A two-helix minibinder against an HxlR-type protein

The starting design was a 65-residue minibinder that laid its two helices across a largely helical face of an HTH hxlR-type domain-containing protein from Bacillales. Nothing here was measured; all structures and binding effects are computational predictions.

Target sequence: MTHKKYHNPTEATLERIGGKWKTAILCLLAEQGAMRNGEILRTLSPVTQKMLTQQLKELEADGLILRTVFPEVPPKVVYELTDSGRSIRMVLDPLCEWGKRFVNTVNRDTRTGIE

Starting binder: MSKEKQIRIIEKFMRGAAIEMEVIKRKLRSGSRSREERRELAKDFSLLRRAYISLARFKAAVEAQ

Here is the predicted structure of the unmutated complex.
């Protein structure tokens, strides 16, 4: 039995364009402030570095986050919301509760398993 | 950010929410999931649906300015 799809059906493509990581990133930066790449990666497990890099590049291209390189050795790269990102984040409030499901699976397990 | 760019970005997030809702529907159709997993998926679907509607209303408000 074949199923019909009217768009590109690959799971990787759906994950990239579905917006869960973009939502999680914007909500995380709004809550935590500026963060380094490694901090974001650890917080949004199980996102891959490749997927995170792609999502951050797209958010930067849309003008929703700012990537700042500080001249240290090694260089420190930090991401934060722009003013536009803060404005859009307010529109995304309904999605941020959903996005929290992708912020550290321990938090989800703690909420569902302990109480 | 221009009004037009605002609208395009809102639409992008609306499309993302719609895609995630479709992913959930596919998971529920597979029939391989526990009752607890199905309950969690239904909660996510409801949240995404509410978010989609709220984003659509905000988009319309921006368009009317």
């Amino acid at each position: 039995m074949t199923h019909k799809k009217y768009h590109n059906p690959t799971e990787a493509t759906l994950e990239r364009i579905g917006g869960k990581w973009k939502t999680a990133i914007l909500c995380l930066l709004a809550e935590q402030g500026a963060m380094r790449n490694g901090e974001i990666l650890r917080t949004l497990s199980p996102v891959t570095q490749k997927m995170l890099t792609q999502q951050l590049k797209e958010l930067e291209a849309d003008g929703l986050i700012l990537r700042t390189v500080f001249p240290e050795v090694p260089p420190k790269v930090v991401y934060e919301l722009t003013d536009s990102g803060r404005s859009i984040r307010m529109v995304l409030d309904p999605l941020c509760e959903w996005g929290k499901r992708f912020v550290n699976t321990v938090n989800r397990d703690t909420r569902t398993g302990i109480e | 950010m221009s009004k037009e760019k605002q609208i395009r970005i809102i639409e992008k997030f609306m499309r993302g929410a719609a895609i995630e809702m479709e992913v959930i529907k596919r998971k529920l159709r597979s029939g391989s999931r526990s009752r607890e997993e199905r309950r969690e998926l239904a909660k996510d679907f409801s949240l995404l649906r509410r978010a989609y509607i709220s984003l659509a209303r905000f988009k319309a408000a921006v368009e009317a300015q």

On the binder's first helix, F13 sat among target K22, L26, L64, L92 and L95, while K12 paired with target D62. The second helix covered the target from V91 to W98, and its E40 and D44 both formed salt bridges with target R101. Below, residues are the binder's unless assigned to the target.

The first step was Q6->N, at a first-helix glutamine that grazed target I88. There was reason to expect weaker binding, so the start remained the running best. The shorter asparagine had no steady partner, though so small a contact change hardly explains the result.

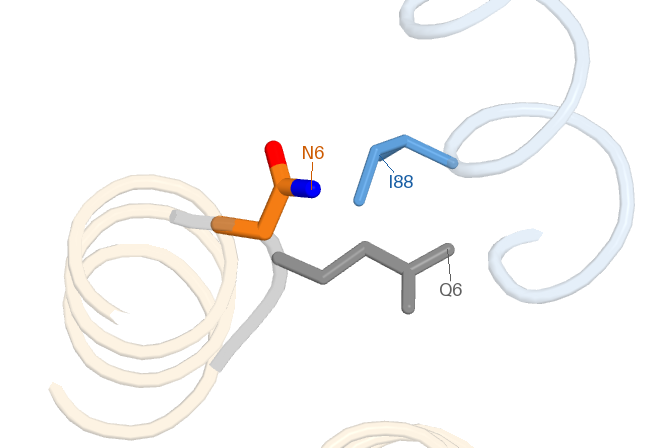
Q6->N near target I88, with the old side chain gray, the new one orange and target residues blue. The close-ups each come from a single predicted structure, whose polar contacts are dashed; the description keeps to bonds found in a majority of the models.

Next came R26->A, farther along that helix, where arginine brushed target L14. The target was predicted to be engaged better, and the edit was kept. Alanine made no lasting contact, while I9 reached target D62. Since I9 had also done that in the previous step, the contacts leave this gain unexplained.

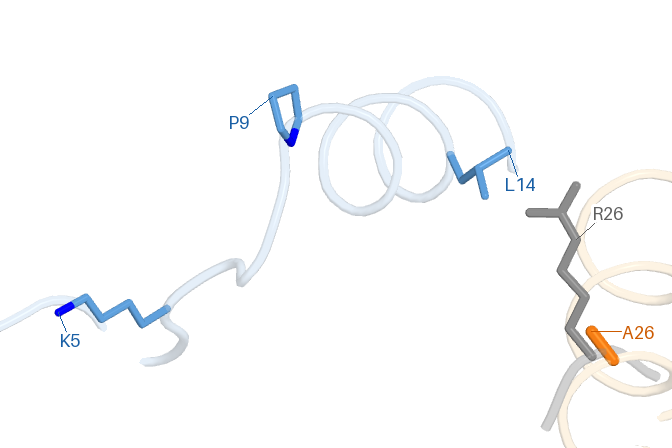
R26->A with target K5, P9 and L14.

The third step combined G16->I, A51->G and S54->A. G16 had skimmed target I17, G18 and G19, A51 had rested on target P94 and L95, and S54 had just reached target V91. Predicted binding was judged better, and all three were carried forward. I16 settled against target G19, G51 and A54 made only light contact, I19 shifted to target R16 alongside V23, and K5 hydrogen-bonded to the backbone of target A61. Isoleucine plausibly filled space over a target glycine, but no edit was isolated.

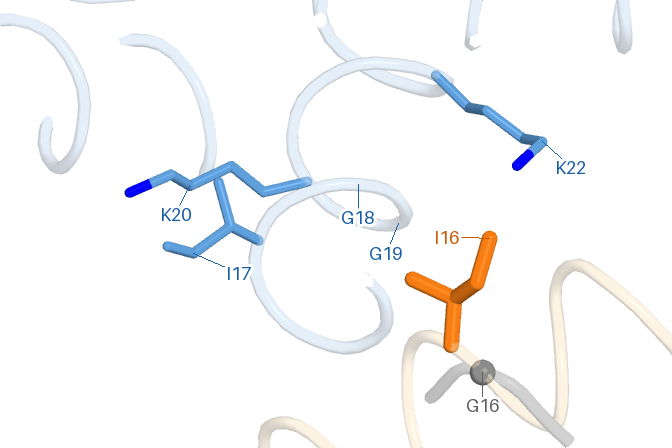
G16->I with target I17, G18, G19, K20 and K22.

E40->K, K43->R and L47->F followed on the second helix. E40 had paired with target R101, K43 lay against that same arginine, and L47 covered target P94, E97 and W98. The modelled binder appeared to underperform the running best. All three new residues touched target R101, but the salt bridge from position 40 was gone. Crowding positive charge around an arginine was probably unfavorable.

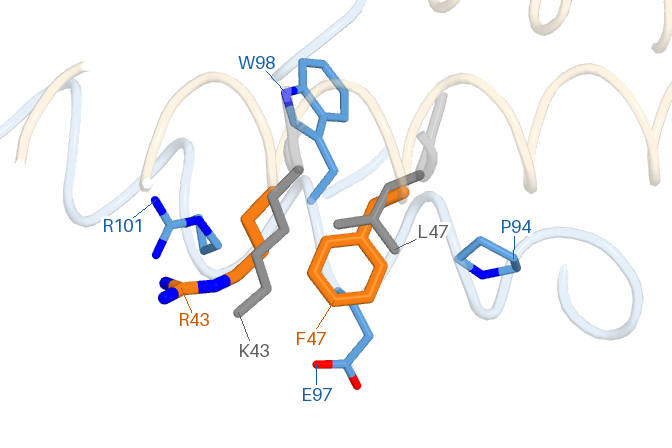
L47->F and K43->R with target P94, E97, W98 and R101.

K43->V alone removed the lysine's positive charge from beside target R101. The predicted outcome was no real change in binding, and K43 stayed. Valine still touched the arginine, which suggests that the neighboring like charges had cost little.

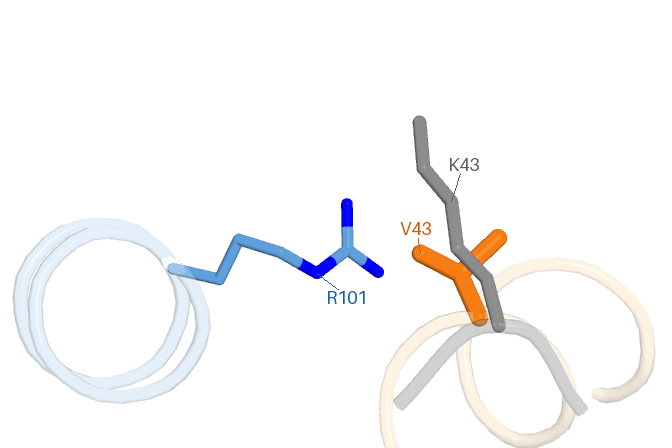
K43->V beside target R101.

The sixth step paired E40->M, at the salt bridge to target R101, with A54->P, at a light contact with target V91. This form was predicted to perform worse than the running best. Methionine scarcely reached the arginine, and proline added no contact. Either the lost charge pair or proline's strain on the second helix could account for it.

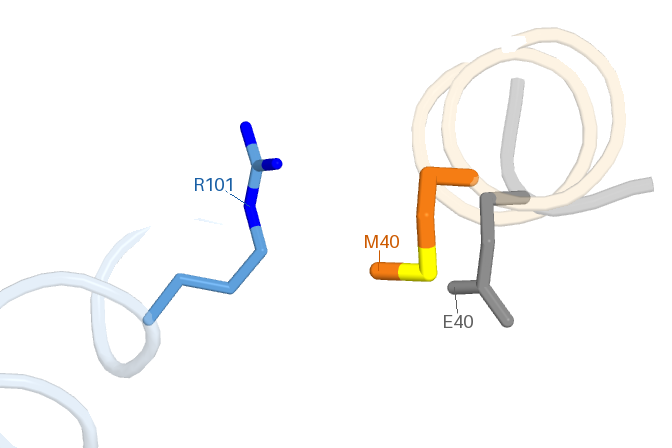
E40->M beside target R101.

I16->V and V23->I altered the first-helix residues lying against target G19 and R16, respectively. There was reason to expect neither stronger nor weaker binding, and neither edit was adopted. Both contacts survived, so these sites seemed tolerant of small changes among branched hydrophobic side chains.

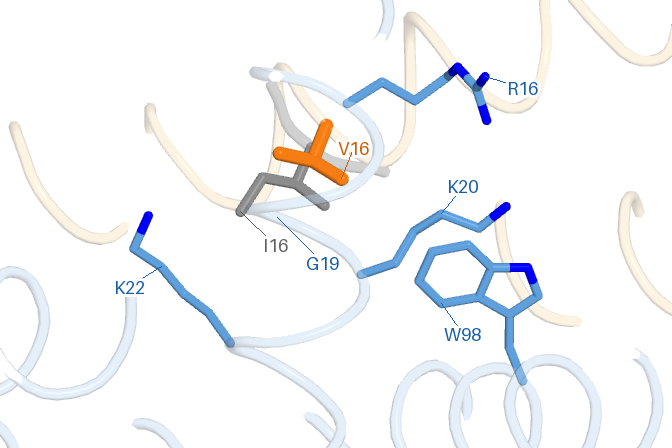
I16->V with target R16, G19, K20, K22 and W98.

Then came E40->Q, L47->K and F58->L. E40 had bridged to target R101, L47 had covered target P94, E97 and W98, and F58 had leaned on target I88 and V91. In the prediction, the target was engaged worse than by the running best. Q40 touched the arginine without pairing charges, K47 kept the leucine's neighbors, and L58 reached only target V91. The missing bridge and reduced hydrophobic cover may both have contributed.

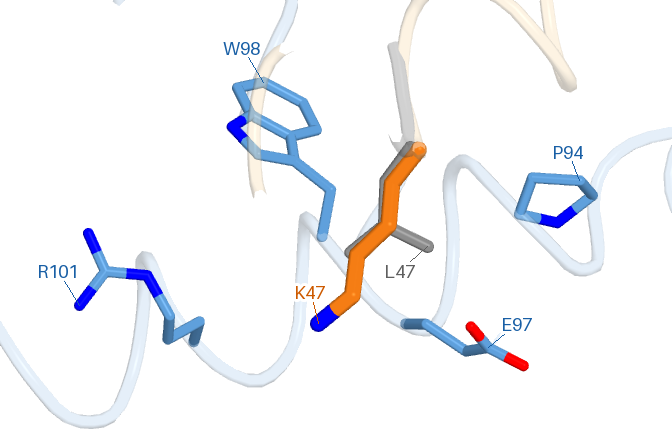
L47->K with target P94, E97, W98 and R101.

The ninth step made K12->N and E20->T, where K12 had paired with target D62 and E20 had lain against target R16 and W98. Computed binding was judged worse than the running best's. T20 kept both neighbors, but N12 had no stable partner and F13 lost target L64. A new salt bridge from R15 to target E15 apparently did not compensate.

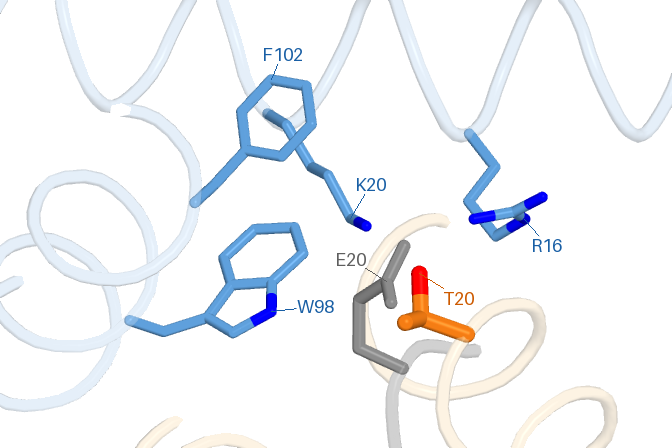
E20->T with target R16, K20, W98 and F102.

E40->Q returned with R50->V, changing the acid paired with target R101 and an arginine resting on target P94. The binder appeared in the model to fall short of the running best. V50 still met target P94 and Q40 hydrogen-bonded to target R101, while K43 lost its packing there. A neutral hydrogen bond seemed a poor substitute for the charge pair, although the valine may share the blame.

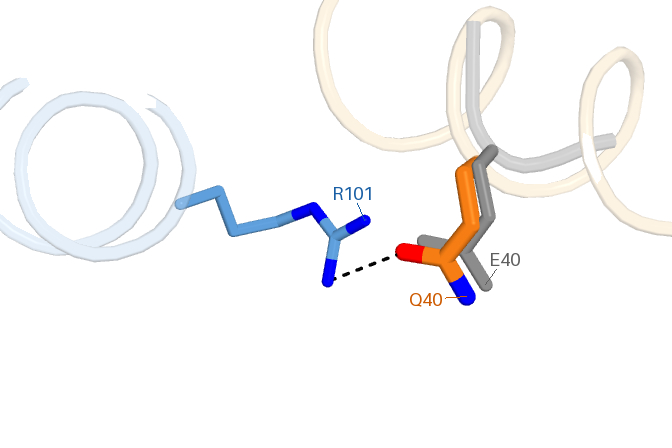
E40->Q beside target R101.

F13->W enlarged the ring that by now sat among target T23, L26, L64 and I88. The outcome was a large predicted loss of binding. Tryptophan reached target K22 and L92 and left I88, but the whole binder shifted, taking K5 off target A61 and D62, and I19 off target R16. The bigger ring probably could not fit in this design without displacing other contacts.

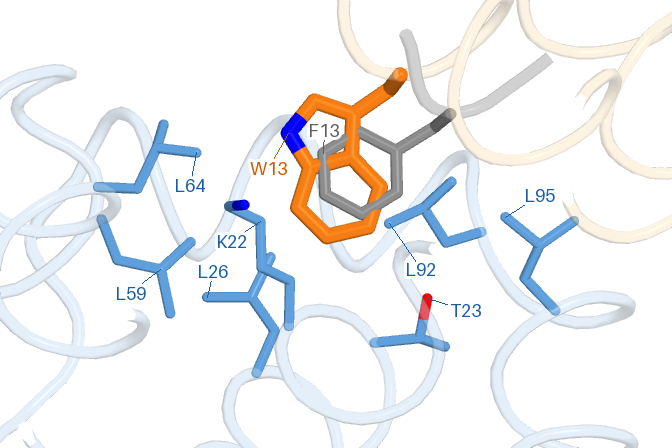
F13->W among target K22, T23, L26, L59, L64, L92 and L95.

The twelfth step, I9->R, replaced an isoleucine nestled against target D62, L64 and I88. This form was computed to perform worse than the running best. Arginine touched target G63 and hydrogen-bonded to target S84 and the D62 backbone, but gave up both hydrophobic partners, and K5 lost its contacts. The site seemed to suit a compact nonpolar side chain better.

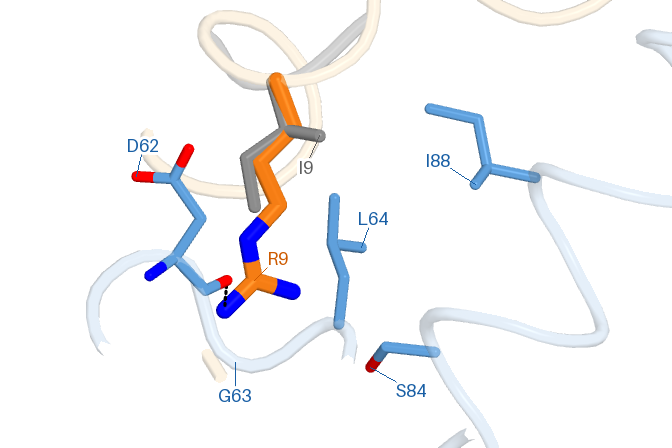
I9->R with target D62, G63, L64, S84 and I88.

K12->H and V23->L changed the lysine paired with target D62 and the valine against target R16. There was reason to expect weaker binding from the pair. L23 kept its contact, but H12 only grazed target E15, G19 and K22, and F13 again lost target L64. As with asparagine at position 12, the broken salt bridge was the likeliest cause.

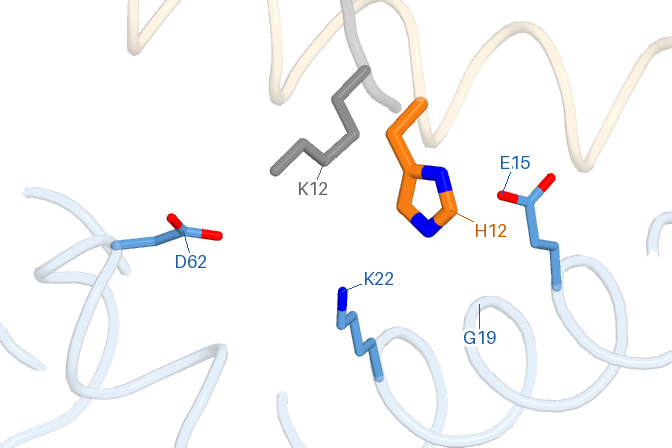
K12->H with target E15, G19, K22 and D62.

L55->I reshaped a second-helix side chain that rested on target L92. The target was predicted to be engaged less well than by the running best. Isoleucine added target L95, while I9 slipped off target I88. Branching nearer the backbone may have changed how the helices were seated.

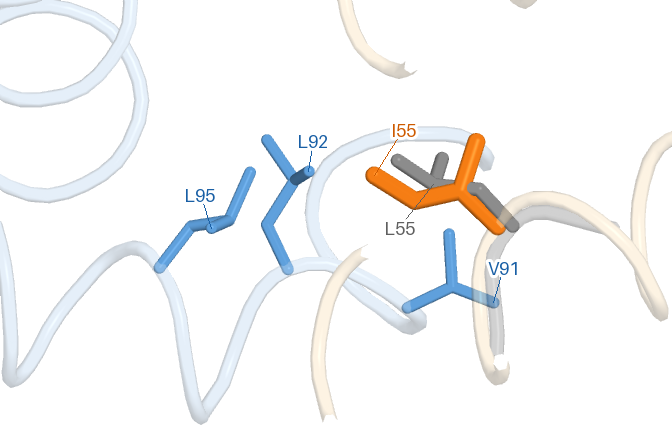
L55->I with target V91, L92 and L95.

The fifteenth step, still built on the third step's design, combined F13->W with A17->P. F13 had contacted target T23, L26, L64 and I88, and A17 had only brushed target L95. Predicted binding was judged better, and this became the running best. W13 kept all the phenylalanine's partners and added target K22 and L92. P17 settled on target L95 and A54 on target V91, although K5 lost its contacts and I9 left target I88. Because tryptophan alone had fared far worse in the same background, proline made the difference, perhaps by bending the first helix to seat the ring. Proline was not tried alone.

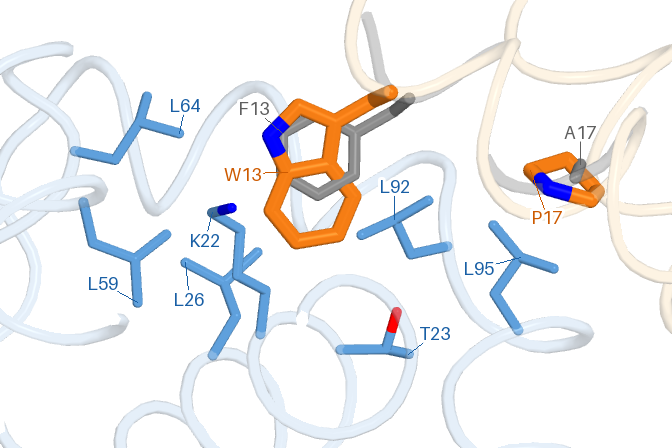
F13->W and A17->P among target K22, T23, L26, L59, L64, L92 and L95.

Q6->Y and I9->V came next. Q6 now had no steady partner, while I9 touched target D62 and L64. In the prediction, the binder appeared to outbind the running best, and both edits were kept. Y6 lay against target S84 and I88 and hydrogen-bonded to their backbones, and V9 preserved the isoleucine's contacts. I10 met target I88 as W13 left it, and K5 regained its bond to target A61. Tyrosine's reach is the more obvious explanation, but the edits were not separated.

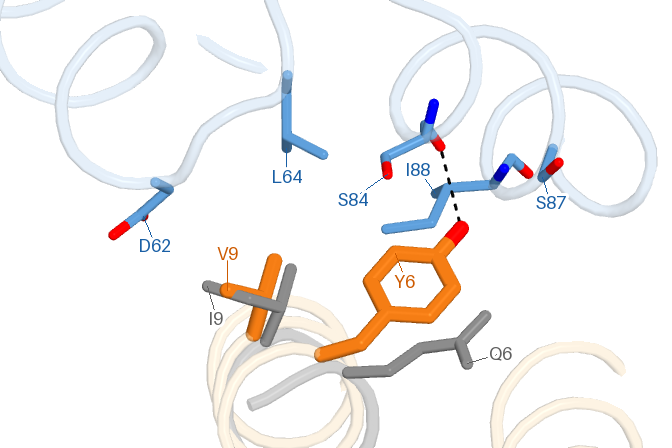
Q6->Y and I9->V with target D62, L64, S84, S87 and I88.

E20->N and D44->T neutralized two acids that both touched target W98. E20 by now formed salt bridges with target R16 and K20, and D44 with target R101. The computed outcome was a large loss of binding. N20 hydrogen-bonded to the backbone of target G18 and T44 to target R101, but those bridges vanished, and I19 and V23 left target R16. Lost charge pairing on both helices probably lay behind the drop.

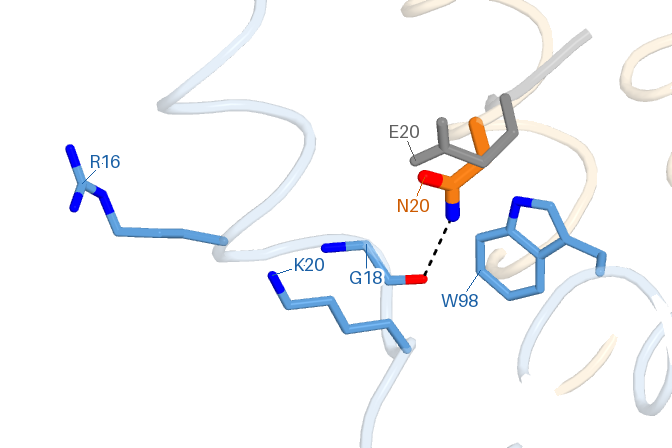
E20->N with target R16, G18, K20 and W98.

The eighteenth step made E40->A and L47->E. E40 had held target R101 through a salt bridge and a backbone hydrogen bond, and L47 still covered target P94, E97 and W98. This form was predicted to perform far worse than the running best. The binder moved, A40 had no lasting contact, E47 merely skimmed target W98 and F102, and Y6 lost its bond to target I88. Placing an acid on a largely nonpolar patch beside target E97 likely compounded the loss of the bridge.

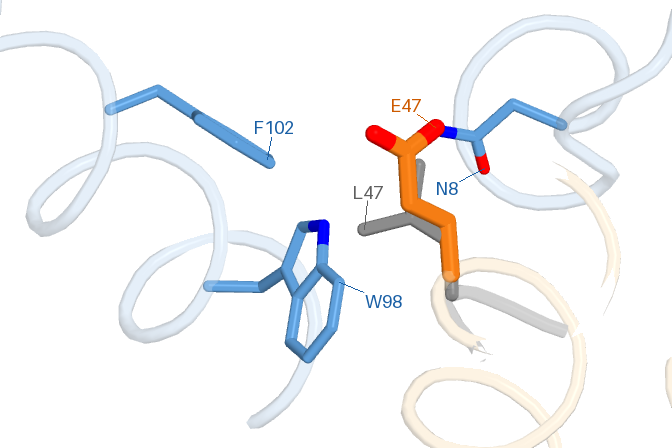
L47->E with target N8, W98 and F102, the old binder laid onto the new pose.

The best design overall came from the sixteenth step and carried Q6->Y, I9->V, F13->W, G16->I, A17->P, R26->A, A51->G and S54->A. It was predicted to bind far better than the start, with a confidently modelled interface.

Final binder: MSKEKYIRVIEKWMRIPAIEMEVIKAKLRSGSRSREERRELAKDFSLLRRGYIALARFKAAVEAQ

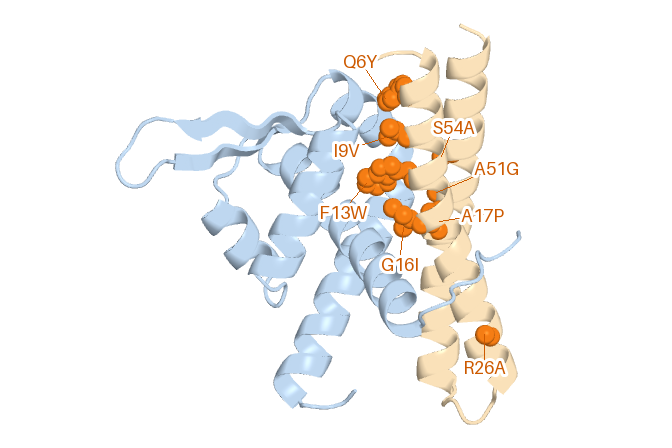
The final complex, with the target pale blue, the binder pale orange and side chains that differ from the start as orange spheres.

Against this target, the predictions favor a hydrophobic center flanked by charge pairs. On the first helix, that means an aromatic ring at 13 against target L26 and L64, with tryptophan favored only alongside P17. It also means a compact nonpolar residue at 9, tyrosine at 6 against target S84 and I88, and isoleucine or valine at 16 over target G19, though the last two positions were improved only in combined edits. On the second helix, the predictions favor keeping L47, L55 and F58 along the target surface from I88 to W98.

Around that center, they favor lysine at 12 for target D62, an acid at 20 for target R16 and K20, and acids at 40 and 44 for target R101, while position 43 accepts lysine or valine. Every variant that replaced one of those salt-bridging residues fared worse, although each also carried other edits. The predictions argue against trading those charge pairs for neutral hydrogen bonds, putting charge at 9 or 47, or enlarging the ring at 13 on its own.